# Side-chain replacements in a minibinder against aspartate 1-decarboxylase

The starting design was a 63-residue minibinder that laid two helices across a patch of strands and loops on aspartate 1-decarboxylase.

Target sequence: MYRTMMSGKLHRATVTEANLNYVGSITIDEDLIDAVGMLPNEKVQIVNNNNGARLETYIIPGKRGSGVICLNGAAARLVQEGDKVIIISYKMMSDQEAASHEPKVAVLNDQNKIEQMLGNEPARTIL

Starting binder sequence: SEAARQAEIERLETKIVQAENMIKFLRMQIGMGGTDELYAFLGMAKRDLAMFRRQLAEVKAQQ

A model of the two together, with the target as the first chain:
């Protein structure tokens, strides 16, 4: 049996640009894409915390280290600069794959730098 | 100021990468079946890239 699982998430990303031009897409700093296992051209879900909008679009990589989160084309109508969004990728996998699957989740600061990776806390073996 | 000049350089470099990668994306979409709309977006992205490159050269020449 196969099921859809969350594979990656950018939590509390700040929209840096809403550009009505071009084909519908989202440009994301490539360091962020890499950190959560997302890929160029991958379809992602975007949830806008400020207005409740939900949409799906495709990733275009942005300049590394820039912190860019830019919605292009029709997707730009559902956001404005400064909005907080959640960017979520999904993967279809077998039940056996799902049993050992660990999603990659990054919490971002206001500059779109990774503040924390969830589930990556170091083991504590010393007292 | 030099700080403002450097900030504009970084902004333009980011816009150039965005335009370059949009062009790559559009070319791939066109290769799978081009439409008038896709060709129009490609033309727009190419014009934007050329504009940002000119602006970057101008800002760098302001020294």
């Amino acid at each position: 049996m196969y099921r859809t699982m969350m594979s990656g998430k950018l939590h509390r990303a700040t929209v840096t640009e809403a550009n009505l031009n071009y084909v519908g897409s989202i440009t994301i700093d490539e360091d962020l894409i890499d950190a959560v296992g997302m890929l160029p051209n991958e379809k992602v879900q975007i949830v806008n915390n400020n207005n409740g909008a939900r949409l799906e679009t495709y990733i275009i990589p942005g300049k590394r280290g820039s912190g860019v989160i830019c919605l292009n084309g029709a997707a730009a109508r559902l956001v404005q600069e400064g909005d907080k969004v959640i960017i979520i990728s999904y993967k279809m996998m077998s039940d056996q794959e799902a049993a050992s699957h660990e999603p990659k989740v990054a919490v971002l600061n206001d500059q779109n730098k990774i503040e924390q990776m969830l589930g990556n806390e170091p083991a504590r073996t010393i007292l | 100021s030099e700080a403002a000049r450097q900030a504009e350089i970084e902004r333009l470099e980011t816009k150039i990468v965005q335009a370059e990668n949009m062009i790559k994306f559009l070319r791939m979409q066109i290769g799978m079946g081009g439409t008038d709309e896709l060709y129009a977006f490609l033309g727009m992205a190419k014009r934007d890239l050329a504009m940002f490159r000119r602006q970057l050269a101008e800002v760098k020449a302001q020294q």

Helix 1 supplied most of the interface. Binder E13, T14 and V17 gathered around target K63, binder K15 paired with target E17, and binder N21 hydrogen-bonded to the target backbone. Further along, binder M22 and F25 covered a largely hydrophobic surface that included target Y22, V23, Y58 and I60. From helix 2, binder F41, M44, A45 and D48 surrounded target Y22.

All structures, and every verdict on binding, came from computation rather than measurement. Each trial modified the current lead, the best design up to that point.

## Trial 1: Q18L

Q18L reduced predicted binding. Binder Q18 had rested against target T27, and the leucine variant could not be placed reliably on the target. The polar amide probably suited this spot, near target E17, better than a branched hydrocarbon.

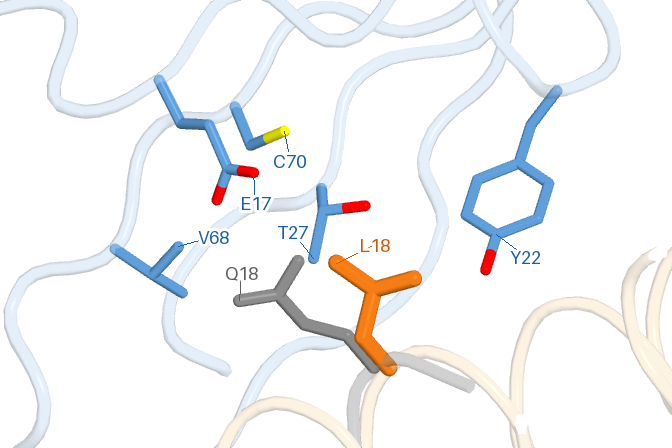
Q18L with target E17, Y22, T27, V68 and C70, showing the old side chain in gray, the new one in orange and target residues in blue. The close-ups each come from a single predicted structure, whose polar contacts are dashed; the discussion ignores those that don't recur across predictions.

## Trial 2: K15R and D48Y

Together, K15R and D48Y were computed to be strongly unfavorable. Binder K15 had formed a salt bridge with target E17, and binder D48 a hydrogen bond with target Y22. Arginine kept the charge, whereas tyrosine put a bulky ring in place of a small acid. No dependable binding arrangement emerged, and neither replacement could be blamed alone.

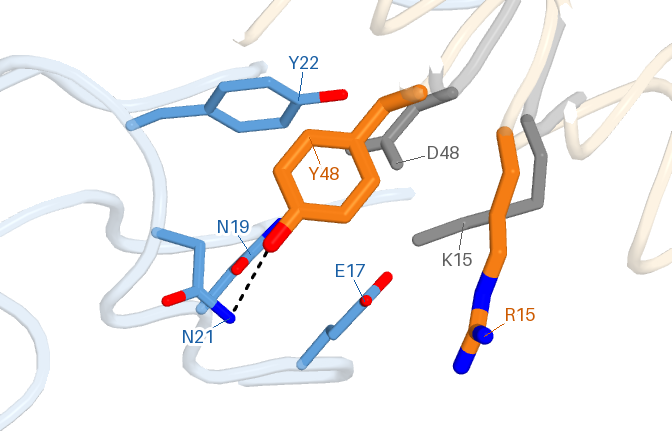
D48Y and K15R with target E17, N19, N21 and Y22.

## Trial 3: Q29R and D48E

Q29R with D48E improved predicted binding, and this variant became the current lead. Binder E48 kept the hydrogen bond to target Y22 and, being one methylene longer, also lay against that residue. Binder R29 only grazed target V23, where glutamine had made no lasting contact.

Elsewhere, binder Q18 gained a hydrogen bond to target E17, while binder F25 drew away from target N41 and binder L26 from target V23. A closer fit around target Y22 may have helped, but the two replacements were not tested separately.

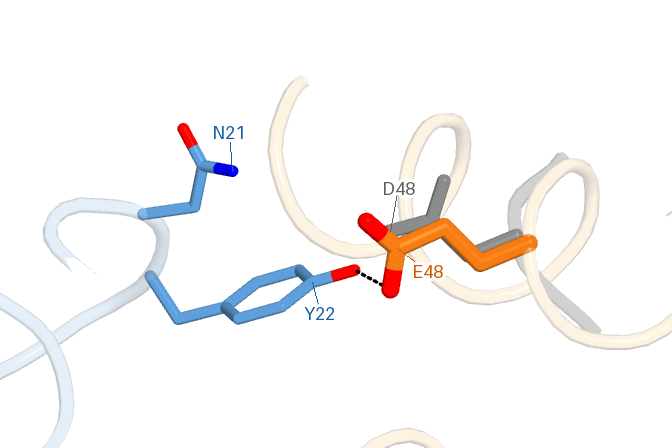
D48E with target N21 and Y22.

## Trial 4: K15V

K15V was predicted to impair binding. Short, uncharged valine lost the salt bridge to target E17 and found no other partner, and binder T14 lost contact with target K63. The missing charge pair was the likeliest cause.

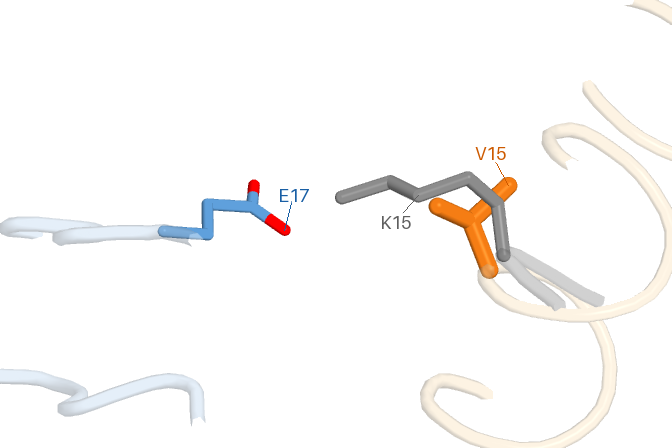
K15V with target E17.

## Trial 5: K15H

With K15H, predicted binding was reduced. Histidine only brushed target E17. Being shorter than lysine and mostly neutral, it apparently could not substitute for the salt bridge despite its polarity.

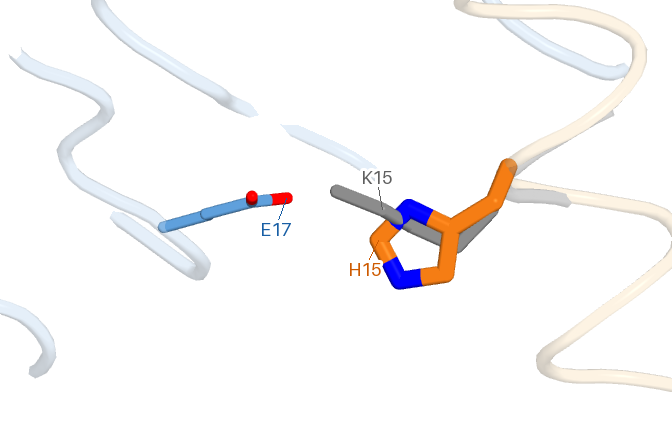
K15H with target E17.

## Trial 6: M44R and E48D

M44R and E48D left predicted binding essentially unchanged, so the current lead was kept. Binder R44 lay against target N21 and Y22, as methionine had. Binder D48 retained the hydrogen bond to target Y22 but gave up the additional packing. New contacts, from binder M22 and L26 to target V23 and from binder F41 to target N21, may have offset that loss, or the packing may have mattered little.

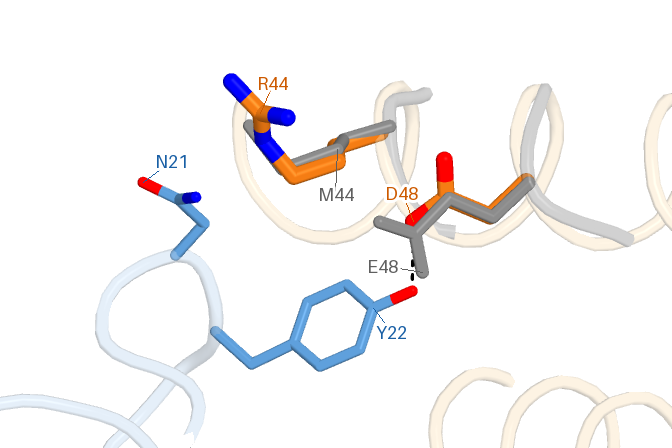
M44R and E48D with target N21 and Y22.

## Trial 7: L26G and F41W

The pair L26G and F41W was computed to be unfavorable. Glycine removed the light contact of binder L26 with target Y22 and V23, while tryptophan kept both of those partners at position 41 and added target N21. Binder F25 shifted from target V23 toward P40, N41 and P61, and binder Q18 lost its hydrogen bond. Glycine may have loosened helix 1, or the larger ring may have disturbed the fit.

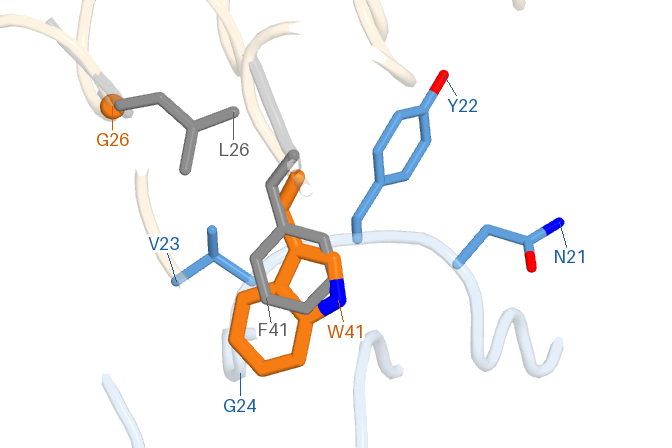
F41W and L26G with target N21, Y22, V23 and G24.

## Trial 8: T14Q, M44K and A45L

Combining T14Q, M44K and A45L greatly reduced predicted binding. Binder Q14 stayed against target S66 and exchanged target K63 for V68. Binder K44 hydrogen-bonded to the backbone of target N21, and both it and binder L45 touched target Y22. Although binder Q18 lost its hydrogen bond to target E17, the contacts did not explain so large a drop.

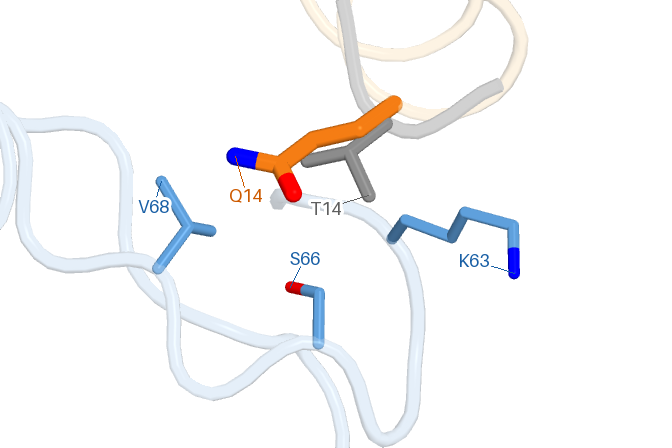
T14Q with target K63, S66 and V68.

## Trial 9: E10R and F25V

E10R with F25V was predicted to impair binding severely. In the current lead, binder E10 formed a salt bridge with target K63, which the charge reversal removed. The ring of binder F25 had spanned target V23, S25, Y58 and I60, whereas valine reached only I60. Both the lost charge pair and the poorer hydrophobic coverage could have contributed.

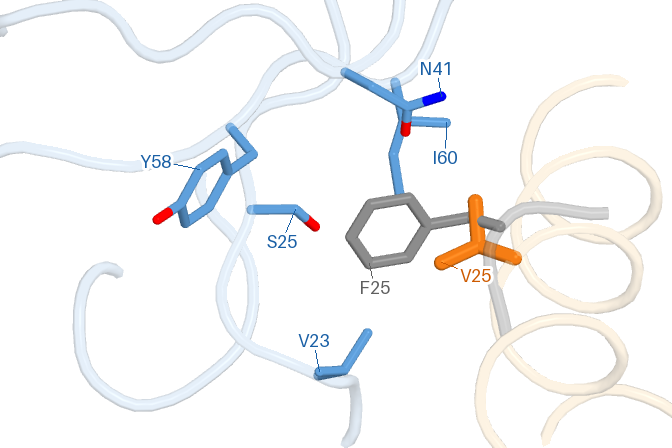
F25V with target V23, S25, N41, Y58 and I60.

## Trial 10: N21I

N21I in the binder sharply reduced predicted binding. The asparagine had hydrogen-bonded to the backbone of target P61, which an isoleucine side chain cannot do, and the variant's position on the target became uncertain. So large an effect from one replacement suggested that this bond helped anchor helix 1.

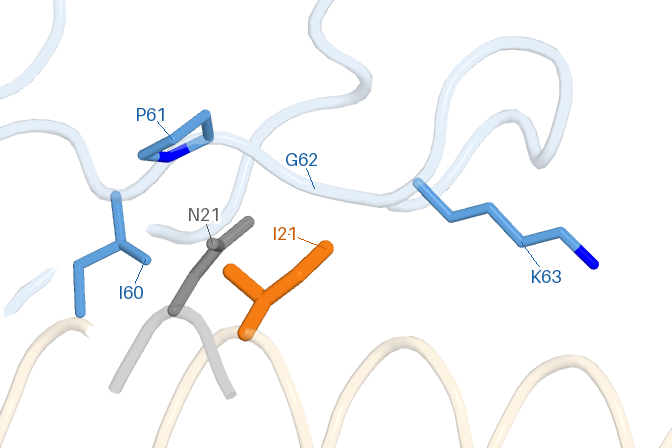
Binder N21I with target I60, P61, G62 and K63.

## Trial 11: K15N

K15N was computed to be unfavorable. Asparagine made no persistent contact, and target E17 lost both its salt bridge and its hydrogen bond from binder Q18. Like valine and histidine, it pointed to a need for reach and positive charge at binder position 15.

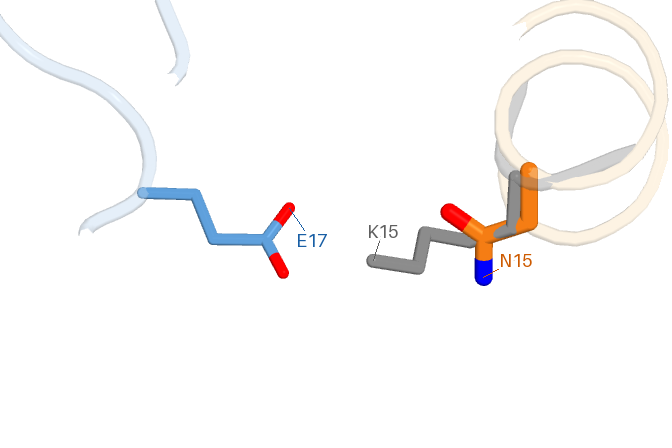
K15N with target E17.

## Trial 12: Q18M, F41I and A45S

With Q18M, F41I and A45S, predicted binding was greatly reduced. Binder M18 touched target T27, V68 and C70 but gave up the hydrogen bond to target E17. Binder I41 still met target Y22 and V23, while binder S45 scarcely reached that tyrosine. The lost bond and looser packing were plausible causes, although the individual effects could not be separated.

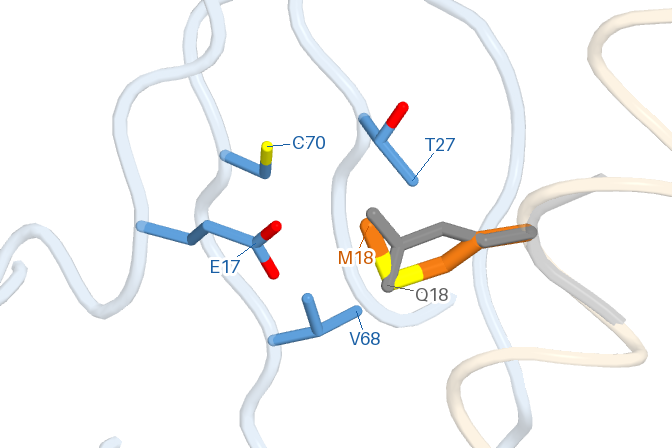
Q18M with target E17, T27, V68 and C70.

## Trial 13: F41Y

F41Y was predicted to improve binding and was carried into the current lead. Tyrosine preserved the contacts with target Y22 and V23 and extended to target N21. Since only a hydroxyl had been added, this target loop appeared to welcome a polar group at binder position 41, although no new hydrogen bond was seen.

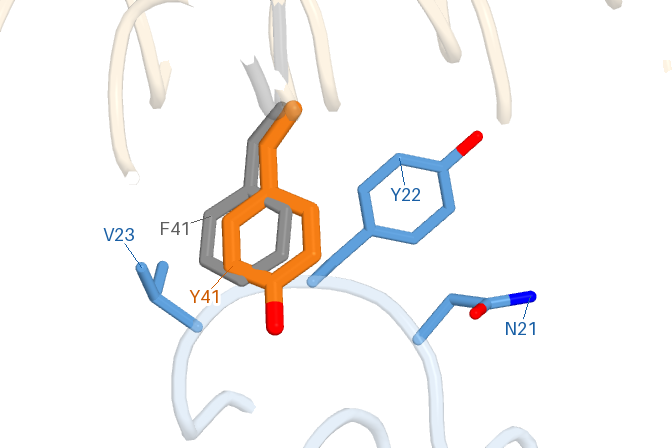
F41Y with target N21, Y22 and V23.

## Trial 14: M44R

M44R alone left predicted binding about the same and was not retained. Arginine met target N21 and Y22, its aliphatic stem presumably standing in for methionine. Added packing of binder L38 against target V23, and of binder E48 against target Y22, brought no clear benefit.

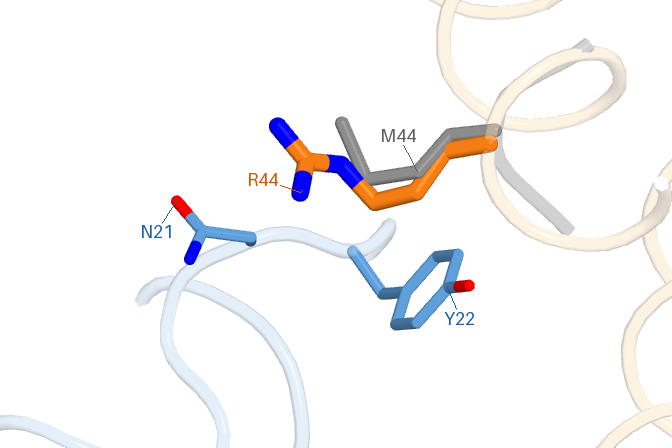
M44R with target N21 and Y22.

## Trial 15: M28N

M28N was computed to be roughly neutral, and the current lead stood. Binder M28 had leaned on target N41, which the shorter asparagine hardly reached. That contact therefore seemed to contribute little.

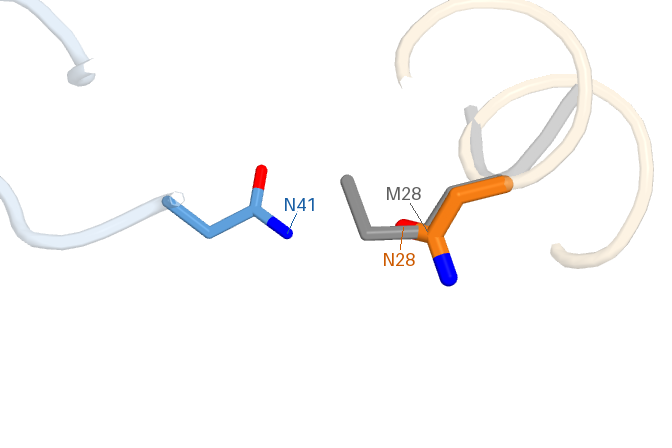
M28N with target N41.

## Trial 16: T14I, Y41D and M44R

T14I, Y41D and M44R together improved predicted binding, and all three entered the current lead. Binder I14 kept contact with target S66 but left K63. Binder D41 no longer reached target N21, yet stayed against target Y22 and hydrogen-bonded to the backbone of target V23. Binder R44, L38 and E48 made the same contacts as in trial 14.

Because M44R alone had been neutral, the gain probably involved T14I, Y41D or the combination. A carboxylate is well suited to accepting a bond from a loop's backbone NH, but its contribution was not isolated.

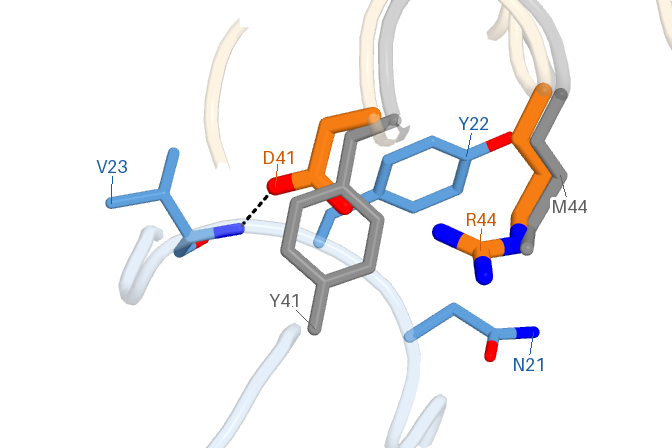
Y41D and M44R with target N21, Y22 and V23.

## Trial 17: E13D, V17M and F25R

E13D, V17M and F25R were computed to be highly unfavorable as a set, and none was kept. Binder E13 and V17 had flanked target K63, and binder F25 had covered target V23, S25, Y58 and I60. The variant yielded no trustworthy model of the complex. Placing a charge on that largely hydrophobic surface was a plausible cause, though the other replacements may have shared in the loss.

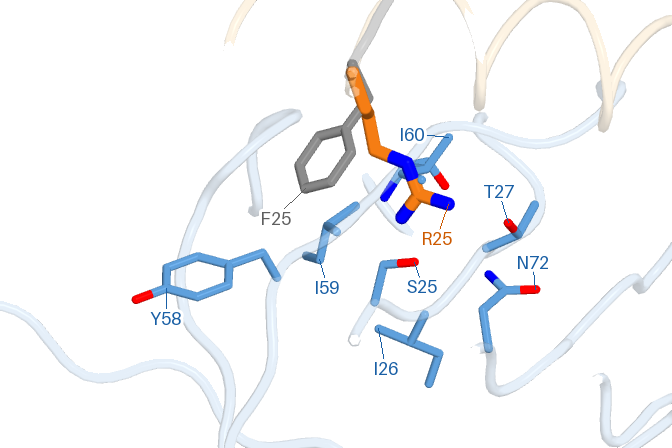
F25R, with the variant laid onto the earlier design's pose, beside target S25, I26, T27, Y58, I59, I60 and N72.

## The resulting design

The best design was that of trial 16, which differed from the start by T14I, Q29R, F41D, M44R and D48E. Its predicted binding was greatly improved over the starting design, and its interface was modelled with confidence.

Final binder sequence: SEAARQAEIERLEIKIVQAENMIKFLRMRIGMGGTDELYADLGRAKRELAMFRRQLAEVKAQQ

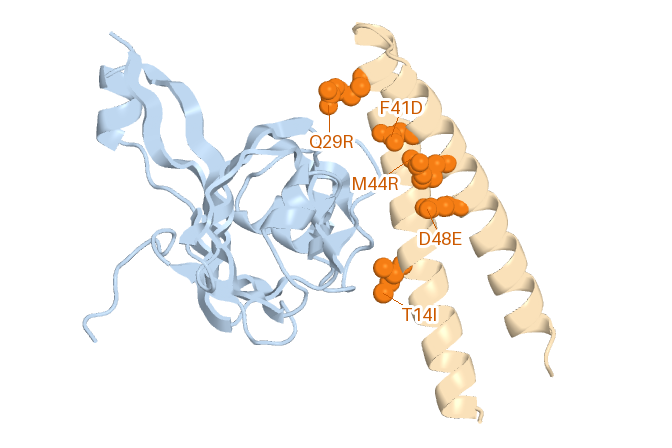
The whole final complex, with the target in pale blue, the binder in pale orange and side chains that differ from the start as orange spheres.

## What the predictions favored

On helix 1, the predictions favored polar anchors beside a hydrophobic center. Single replacements supported asparagine at binder position 21 for the backbone of target P61, lysine at 15 for target E17, and glutamine at 18 beside target E17 and T27. Binder M22 and F25 covered the surface around target I60, although M22 was never varied and F25 was changed only in combination.

On helix 2, they favored side chains that enclosed target Y22 and offered polar groups to its loop. At binder position 41 this meant tyrosine or, alongside I14 and R44, aspartate. The best design also kept a small alanine at 45 and an acid at 48 that hydrogen-bonded to target Y22. Binder position 44 accepted methionine or arginine, and position 28 methionine or asparagine.

The clearest choices to avoid in the binder were hydrophobic replacements for the amides at 18 and 21, and shorter, neutral residues at 15. Variants that removed the ring at 25, put glycine at 26, enlarged the alanine at 45 or placed tyrosine at 48 were also predicted to bind less well, though each carried other replacements too.